# Designing a nanobody against a RelE/ParE family toxin

The target was a type II toxin-antitoxin system RelE/ParE family toxin from the Erythrobacter/Porphyrobacter group, possibly one domain of it: MTAATRYSQAARGDLLDIWLHIAADDVTAADNQLGRLEAAVTRLRDFPDIGHHREDAGRSLRVLLQDSFLIIYRHEPDAGVVTIERIVHGSRNLTAIFDA

The starting binder was a 126-residue nanobody: EVQLLESGGGLVQAGDSLRLSCAASGRTDDIFSMGWFRQAPGKEREFVAAIATFSGRAYYADSVKGRFTISRDNAKNTVYLQMNSLKPEDTAIYYCAASESIDPVLISSADKYDYWGQGTQVTVSS

In silico complex, binder last:
Amino acid sequence: MTAATRYSQAARGDLLDIWLHIAADDVTAADNQLGRLEAAVTRLRDFPDIGHHREDAGRSLRVLLQDSFLIIYRHEPDAGVVTIERIVHGSRNLTAIFDA
Amino acid sequence: EVQLLESGGGLVQAGDSLRLSCAASGRTDDIFSMGWFRQAPGKEREFVAAIATFSGRAYYADSVKGRFTISRDNAKNTVYLQMNSLKPEDTAIYYCAASESIDPVLISSADKYDYWGQGTQVTVSS
């Protein structure tokens, strides 16, 4: 069974920020990083529960590490949807991200 | 489903310009790349240009760099191809394509694209 994947507005902004940050020094590396992030998201279509489950502030979220980035997502099995909520650098303050 | 509708093709003389349009309709929220491919008689479909919708970055085939410009109007979900200094070699059916993939490395690969228009003919005479 394959889930549909979607990116939240915040996650789309995160992708742009990641690309711009890397592209300032190396556009090819920036493009490659997005390709690796999409490959990880694509795996969630077939294996939506492989991310570590997190229960922060009453929210049911999962986290998958890809390179130095945390893919923060939500799986809704009844709808068959995985929503990518944020993509953030692993030097993170996860509490601040979810509380904000 | 996404539907793509090309327009703007025609017959022109070498050295002339044309502007192609591609309007996307339907569920366009998940479209992360739009672009143009072309196919001349007896040849394989080849990449022309594409734009990554989230960054606005444009990518071009070497054969059209400096002559063609791709742009996007977010409000209308429309992509344009401005073709300047046209040559007889540019004669082809031009196809609009759209992709749900965010991966810019594969933006020139036809296999990346999920949705295709019907094509618009561009003919450049000597």
């Amino acid at each position: 069974m394959t889930a549909a994947t979607r990116y939240s507005q915040a996650a789309r902004g995160d992708l742009l920020d990641i690309w711009l940050h890397i592209a300032a020094d190396d556009v090819t590396a920036a493009d490659n990083q997005l390709g690796r992030l999409e490959a990880a998201v694509t795996r969630l279509r077939d294996f939506p529960d492989i991310g570590h489950h997190r229960e922060d502030a009453g929210r049911s979220l999962r986290v998958l590490l890809q390179d130095s980035f945390l893919i923060i997502y939500r799986h809704e099995p009844d709808a068959g949807v995985v929503t990518i909520e944020r993509i953030v650098h692993g030097s993170r303050n996860l509490t601040a991200i979810f509380d904000a | 489903e996404v539907q793509l509708l090309e327009s703007g093709g025609g017959l022109v003389q070498a050295g002339d310009s044309l502007r192609l349009s591609c309007a996307a309709s339907g569920r366009t929220d998940d479209i992360f790349s739009m672009g143009w491919f072309r196919q001349a008689p007896g040849k394989e479909r080849e990449f022309v240009a594409a734009i990554a919708t989230f960054s606005g970055r444009a990518y071009y085939a070497d054969s059209v760099k400096g002559r063609f410009t791709i742009s996007r109007d977010n409000a209308k979900n429309t992509v344009y191809l401005q073709m300047n200094s046209l040559k007889p070699e540019d004669t082809a059916i031009y196809y609009c394509a759209a992709s749900e993939s965010i991966d810019p490395v594969l933006i020139s690969s036809a296999d990346k694209y999920d949705y295709w228009g019907q094509g618009t003919q561009v003919t450049v005479s000597s």

The site was mostly helical, spanning target R12, L15, L16, W19, V27, D31, N32, L34, G35, L37 and E38, with R6 and Y7 on a strand. The binder's CDR1 loop faced the R12 end, CDR2 covered the W19 end, and CDR3 ran along the helix bearing D31 and E38. Numbering is sequential along each chain, not by an antibody scheme.

All structures and binding effects here were inferred by computation, not observed. Each candidate was built on, and compared with, the best design so far, called the incumbent.

## 1. R57N

The R57N variant's engagement with the target likely faded. In CDR2, the binder's R57 had rested against target W19 and V27. Asparagine may have been too short to cover them, but the candidate could not be placed reliably, so its contacts were unknown. The starting design remained the incumbent.

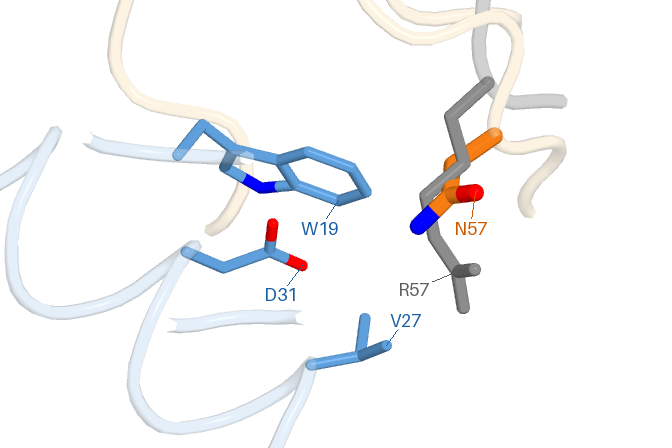
R57N near target W19, V27 and D31, with the old side chain gray, the new one orange and target residues blue. Dashes in these pictures mark polar contacts in a single prediction; the text goes by what most predictions agree on, which may be fewer bonds.

## 2. E100R

With E100R on the binder, predicted binding was about level with the incumbent's. This CDR3 glutamate had no consistent contact, and arginine only grazed target E38. Reversing a charge so peripheral apparently mattered little, and the swap was dropped.

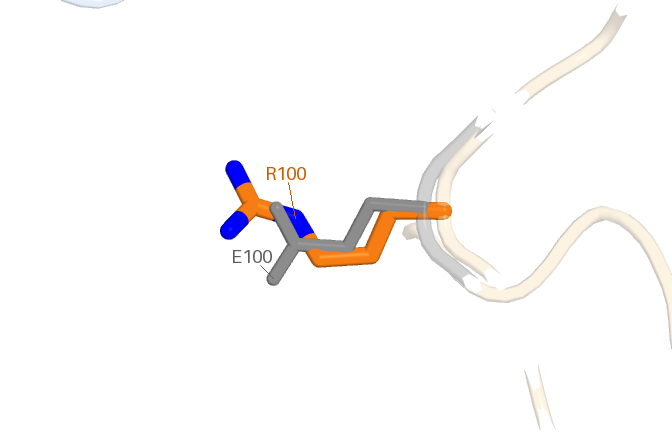
E100R, with no target residue near enough to draw.

## 3. V105T

Engineered into the incumbent, V105T was predicted to tighten binding. Valine and threonine both sat against target D31 and N32 from CDR3. Threonine keeps the branched shape but trades a methyl for a hydroxyl, which plausibly suited these polar neighbours, although no new hydrogen bond appeared. This candidate became the incumbent.

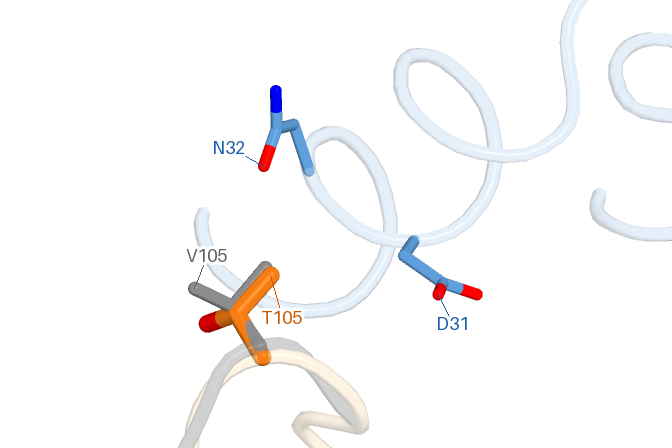
V105T beside target D31 and N32.

## 4. A52L and S55A

With A52L and S55A swapped into CDR2, the nanobody ended up a stronger predicted binder. Position 52 had no consistent target contact before or after, while alanine at 55 touched target W19 as serine had. Binder F54 lost contact with W19, and binder D103 lost its backbone hydrogen bond to target E38.

A greasier surface near the tryptophan may have helped, but the contacts did not explain the gain or show which swap supplied it. Both were carried forward.

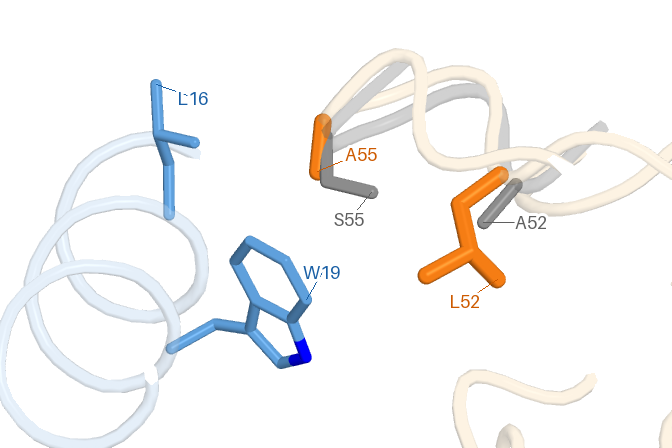
A52L and S55A near target L16 and W19.

## 5. Y59R

The Y59R mutant was expected to bind less avidly than the incumbent. The CDR2 tyrosine had both lain against target D31 and hydrogen-bonded to it. Arginine might seem a natural partner for aspartate, yet it made no lasting contact.

Binder R57 formed a salt bridge with D31 instead, and binder D103 regained its bond to target E38, while binder T105 lost target N32. The new pairings apparently could not replace a well-placed ring and hydroxyl, so Y59 stayed.

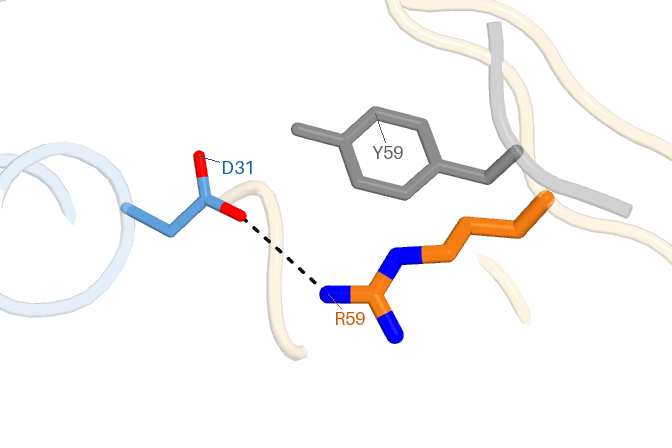
Y59R beside target D31.

## 6. R57H

Under R57H, predicted affinity went up. Histidine kept arginine's contacts with target W19 and V27, and binder L52 now reached W19 too. A compact, flat ring may have fitted this nonpolar patch better than a long, charged chain, leaving room for the leucine. The candidate became the incumbent.

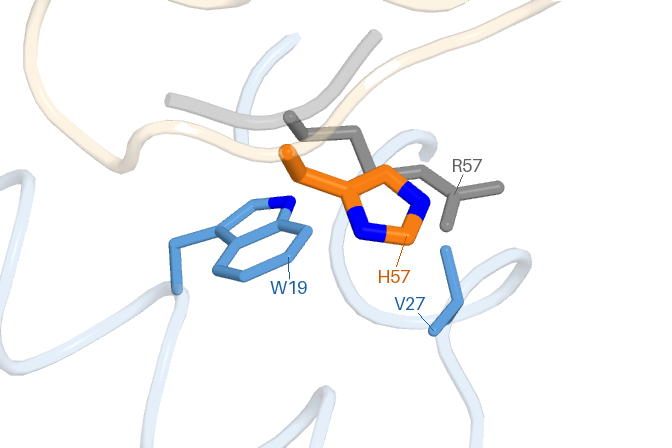
R57H against target W19 and V27.

## 7. A55P and H57R

With A55P and H57R together, engagement with the target likely faded sharply. Proline still touched target W19. The restored arginine met W19 and formed a salt bridge with target D31, but missed V27. Binder D30 also gained a salt bridge, to target R6.

Meanwhile, binder L52, F54 and Y59 lost their packing on target W19, L34 and D31, respectively. Undoing R57H probably cost something, and proline may have strained CDR2. Neither swap was kept.

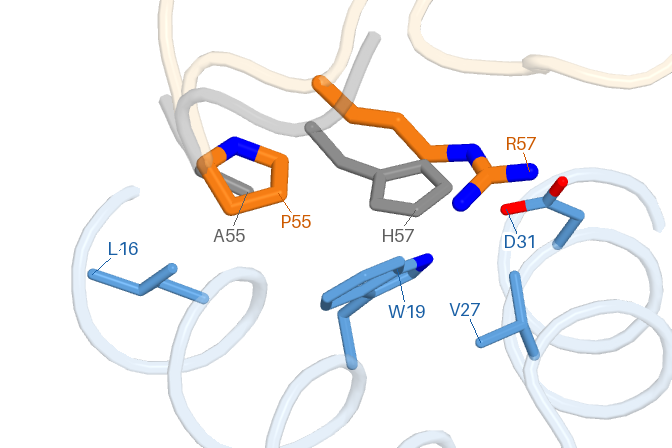
A55P and H57R near target L16, W19, V27 and D31.

## 8. S108D

S108D on the binder left predicted binding essentially flat. Neither serine nor aspartate at this CDR3 position held a contact with the target, so the added charge presumably had little to act on. The incumbent was unchanged.

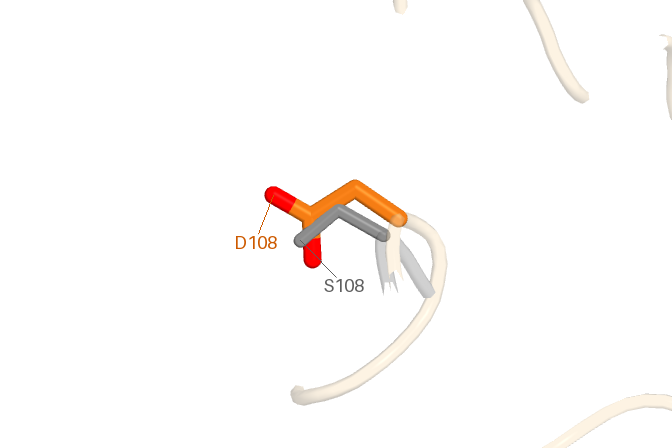
S108D, with no target residue within drawing range.

## 9. D30S and I102P

Introduced together, D30S and I102P were predicted to roughly preserve binding. In CDR1, serine gave up the salt bridge to target R12 and only brushed that residue. In CDR3, proline retained isoleucine's packing on target Y7, L15 and E38 but, lacking an amide hydrogen, lost the backbone bond to E38.

In possible compensation, the backbone of binder I31 bonded to R12, binder F32 reached L15, and the like-charge approach of binder D103 to E38 disappeared. The pair was not adopted.

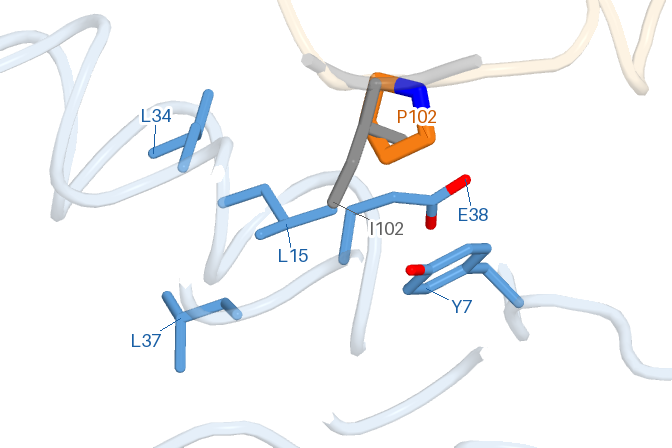
I102P among target Y7, L15, L34, L37 and E38.

## 10. Y59N and T105H

Swapping in Y59N and T105H produced a much weaker predicted binder. Asparagine lost the tyrosine's hold on target D31. Histidine at 105 kept threonine's contacts and added a hydrogen bond to target N32.

Binder H57 bonded to D31 but left target V27, and binder L52 left target W19. Given candidate 5, losing the tyrosine was a plausible cause, though T105H was never tested alone. The incumbent stood.

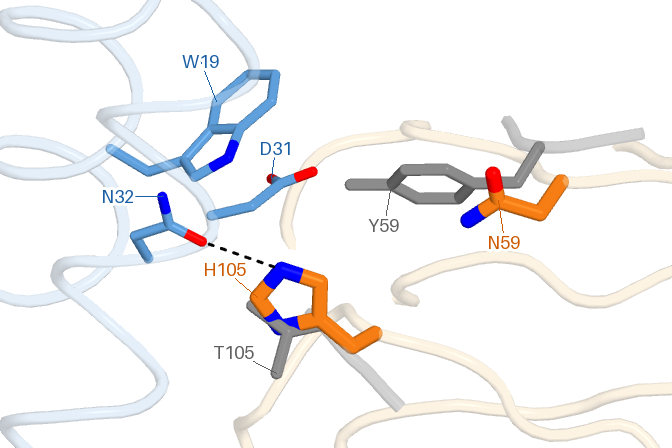
Y59N and T105H near target W19, D31 and N32.

## 11. Y59Q and T105P

The mutant carrying Y59Q and T105P was expected to bind far less avidly than the incumbent. Both original residues had touched target D31, and the threonine had also met target N32. No trustworthy pose emerged, so lost ring packing and a proline-constrained CDR3 remained only possible explanations. Both swaps were discarded.

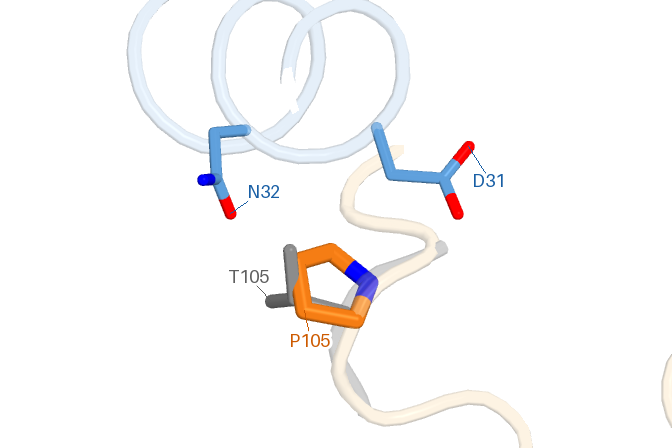
T105P near target D31 and N32, with the variant overlaid on the earlier design's pose.

## 12. F32S and Y59L

Under F32S and Y59L, predicted affinity fell steeply. The CDR1 phenylalanine had lain against target Y7 and R12, whereas serine offered only a hydrogen bond to R12. Leucine at 59, with no hydroxyl, failed to hold target D31.

The backbone of binder D30 gained a bond to R12, but binder L52 and A55 lost target W19, and binder H57 lost target V27. Removing both rings seemed to loosen packing widely, though their shares could not be separated. The incumbent stayed.

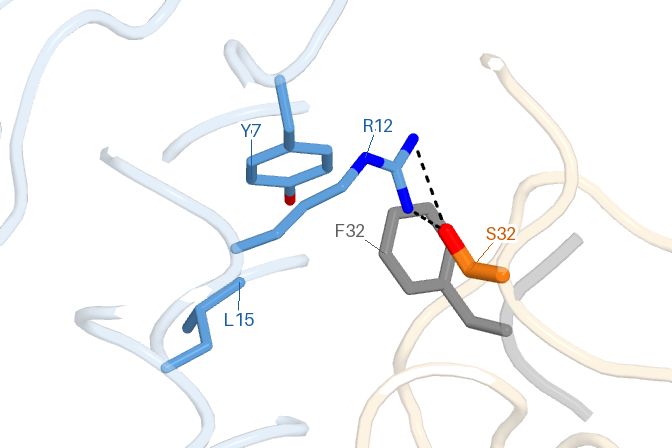
F32S near target Y7, R12 and L15.

## 13. L52I and I102L

With L52I and I102L, engagement with the target likely weakened greatly. Isoleucine at 52 still touched target W19. Leucine at 102 kept the packing on target Y7, L15 and E38 and the backbone bond to E38, and added target L34.

These contacts did not explain the drop. Moving a side-chain branch may have disturbed the fit at either position, and neither swap was retained.

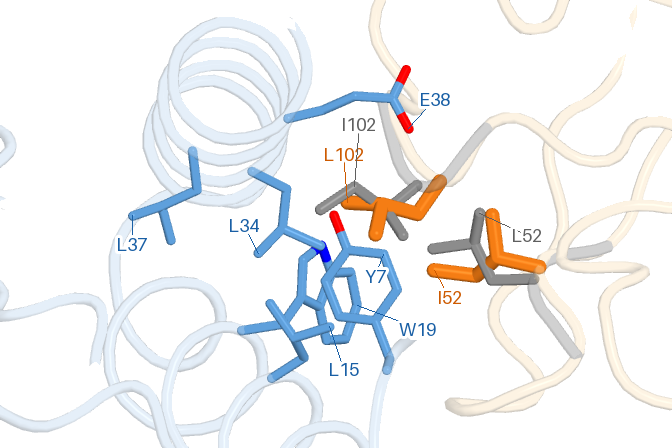
L52I and I102L among target Y7, L15, W19, L34, L37 and E38.

## 14. D29F and S109R

With D29F and S109R on the binder, predicted binding rose above the incumbent's. In CDR1, D29 had by now only skimmed target R12. Phenylalanine packed against that arginine, a favourable partner for aromatic rings, and made a backbone hydrogen bond to it.

Position 109 in CDR3 had no consistent contact either way. D29F therefore offered the more visible explanation, but it was not isolated. Both swaps entered the new incumbent.

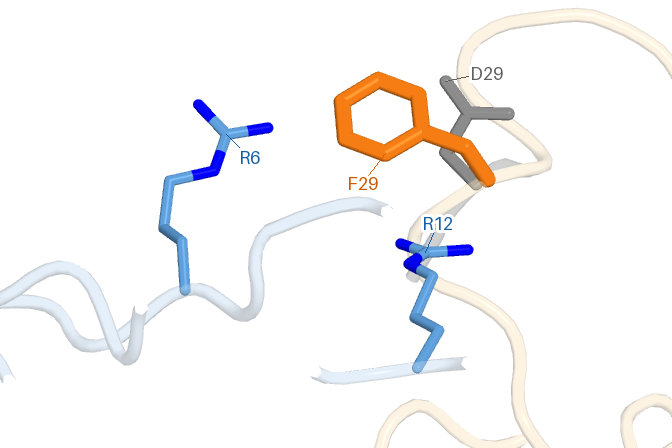
D29F near target R6 and R12.

## 15. H57V

Built into the incumbent, H57V was predicted to loosen binding. Valine kept target W19 but lost V27, and binder L52 and A55 both came away from W19. Like asparagine earlier, valine may have been too short to span this patch, despite being hydrophobic. H57 was retained.

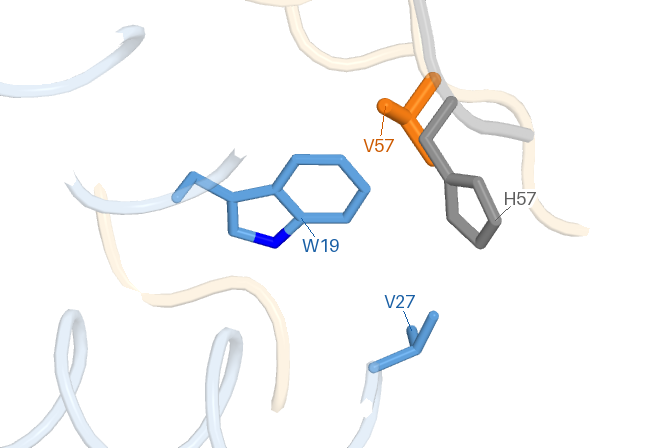
H57V beside target W19 and V27.

## 16. D30F and Y59Q

With D30F and Y59Q swapped in, the nanobody ended up a far weaker predicted binder. Its D30 had only lightly touched target R6 and R12, whereas Y59 had packed and hydrogen-bonded against target D31. The candidate had no dependable pose. Losing the tyrosine fitted the earlier pattern, but the effect of D30F remained unknown. Neither was kept.

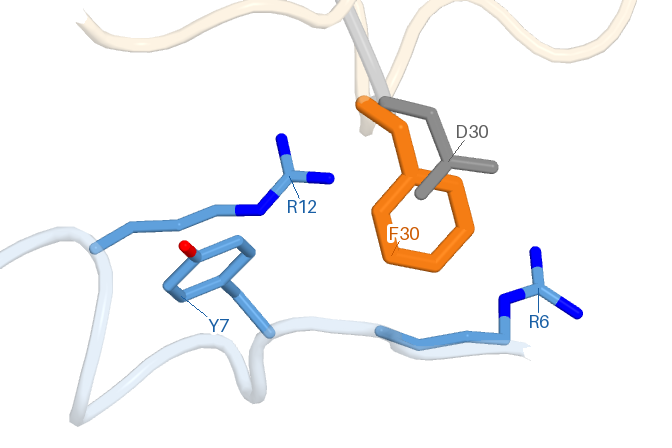
D30F near target R6, Y7 and R12, with the variant overlaid on the earlier design's pose.

## The final design

Candidate 14 was the best overall, carrying D29F, A52L, S55A, R57H, V105T and S109R. It was predicted to bind far better than the start, with a confidently modelled interface.

Final sequence: EVQLLESGGGLVQAGDSLRLSCAASGRTFDIFSMGWFRQAPGKEREFVAAILTFAGHAYYADSVKGRFTISRDNAKNTVYLQMNSLKPEDTAIYYCAASESIDPTLISRADKYDYWGQGTQVTVSS

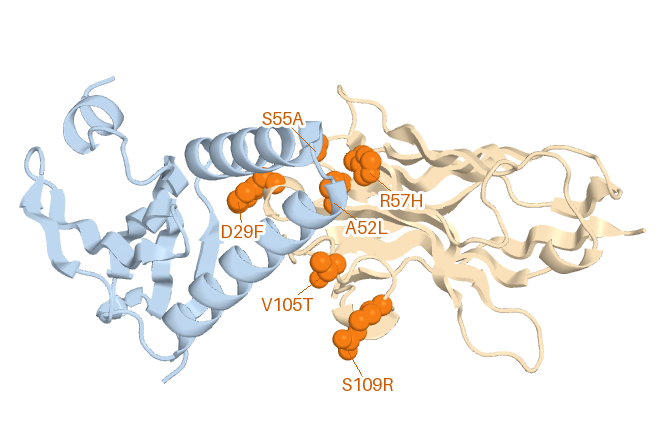
The final complex, with the target pale blue, the binder pale orange and side chains that differ from the start as orange spheres.

## What this target wants

In CDR2, the predictions favor tyrosine at binder position 59, presenting a ring and hydroxyl to target D31. Every candidate that replaced it fared worse, though only Y59R did so alone. They also favor histidine at 57 across target W19 and V27, alongside nonpolar L52 and A55. Binder F54, never varied, covered target L15, L16 and L34.

In CDR3, the predictions favor small, polar threonine at 105 beside target D31 and N32. Binder I102 supplied nonpolar packing on target Y7 and L15 and, with binder S101, hydrogen bonds to target E38, while binder P104 met target D31 and L34. In CDR1, the favored design placed aromatic F29 and F32 against target R12, although evidence for each came from paired swaps.

The predictions argue against shortening position 57 to asparagine or valine, trading packing for extra salt bridges, and assuming that leucine and isoleucine are interchangeable. Charge changes at peripheral binder positions 100 and 108 offered no predicted benefit.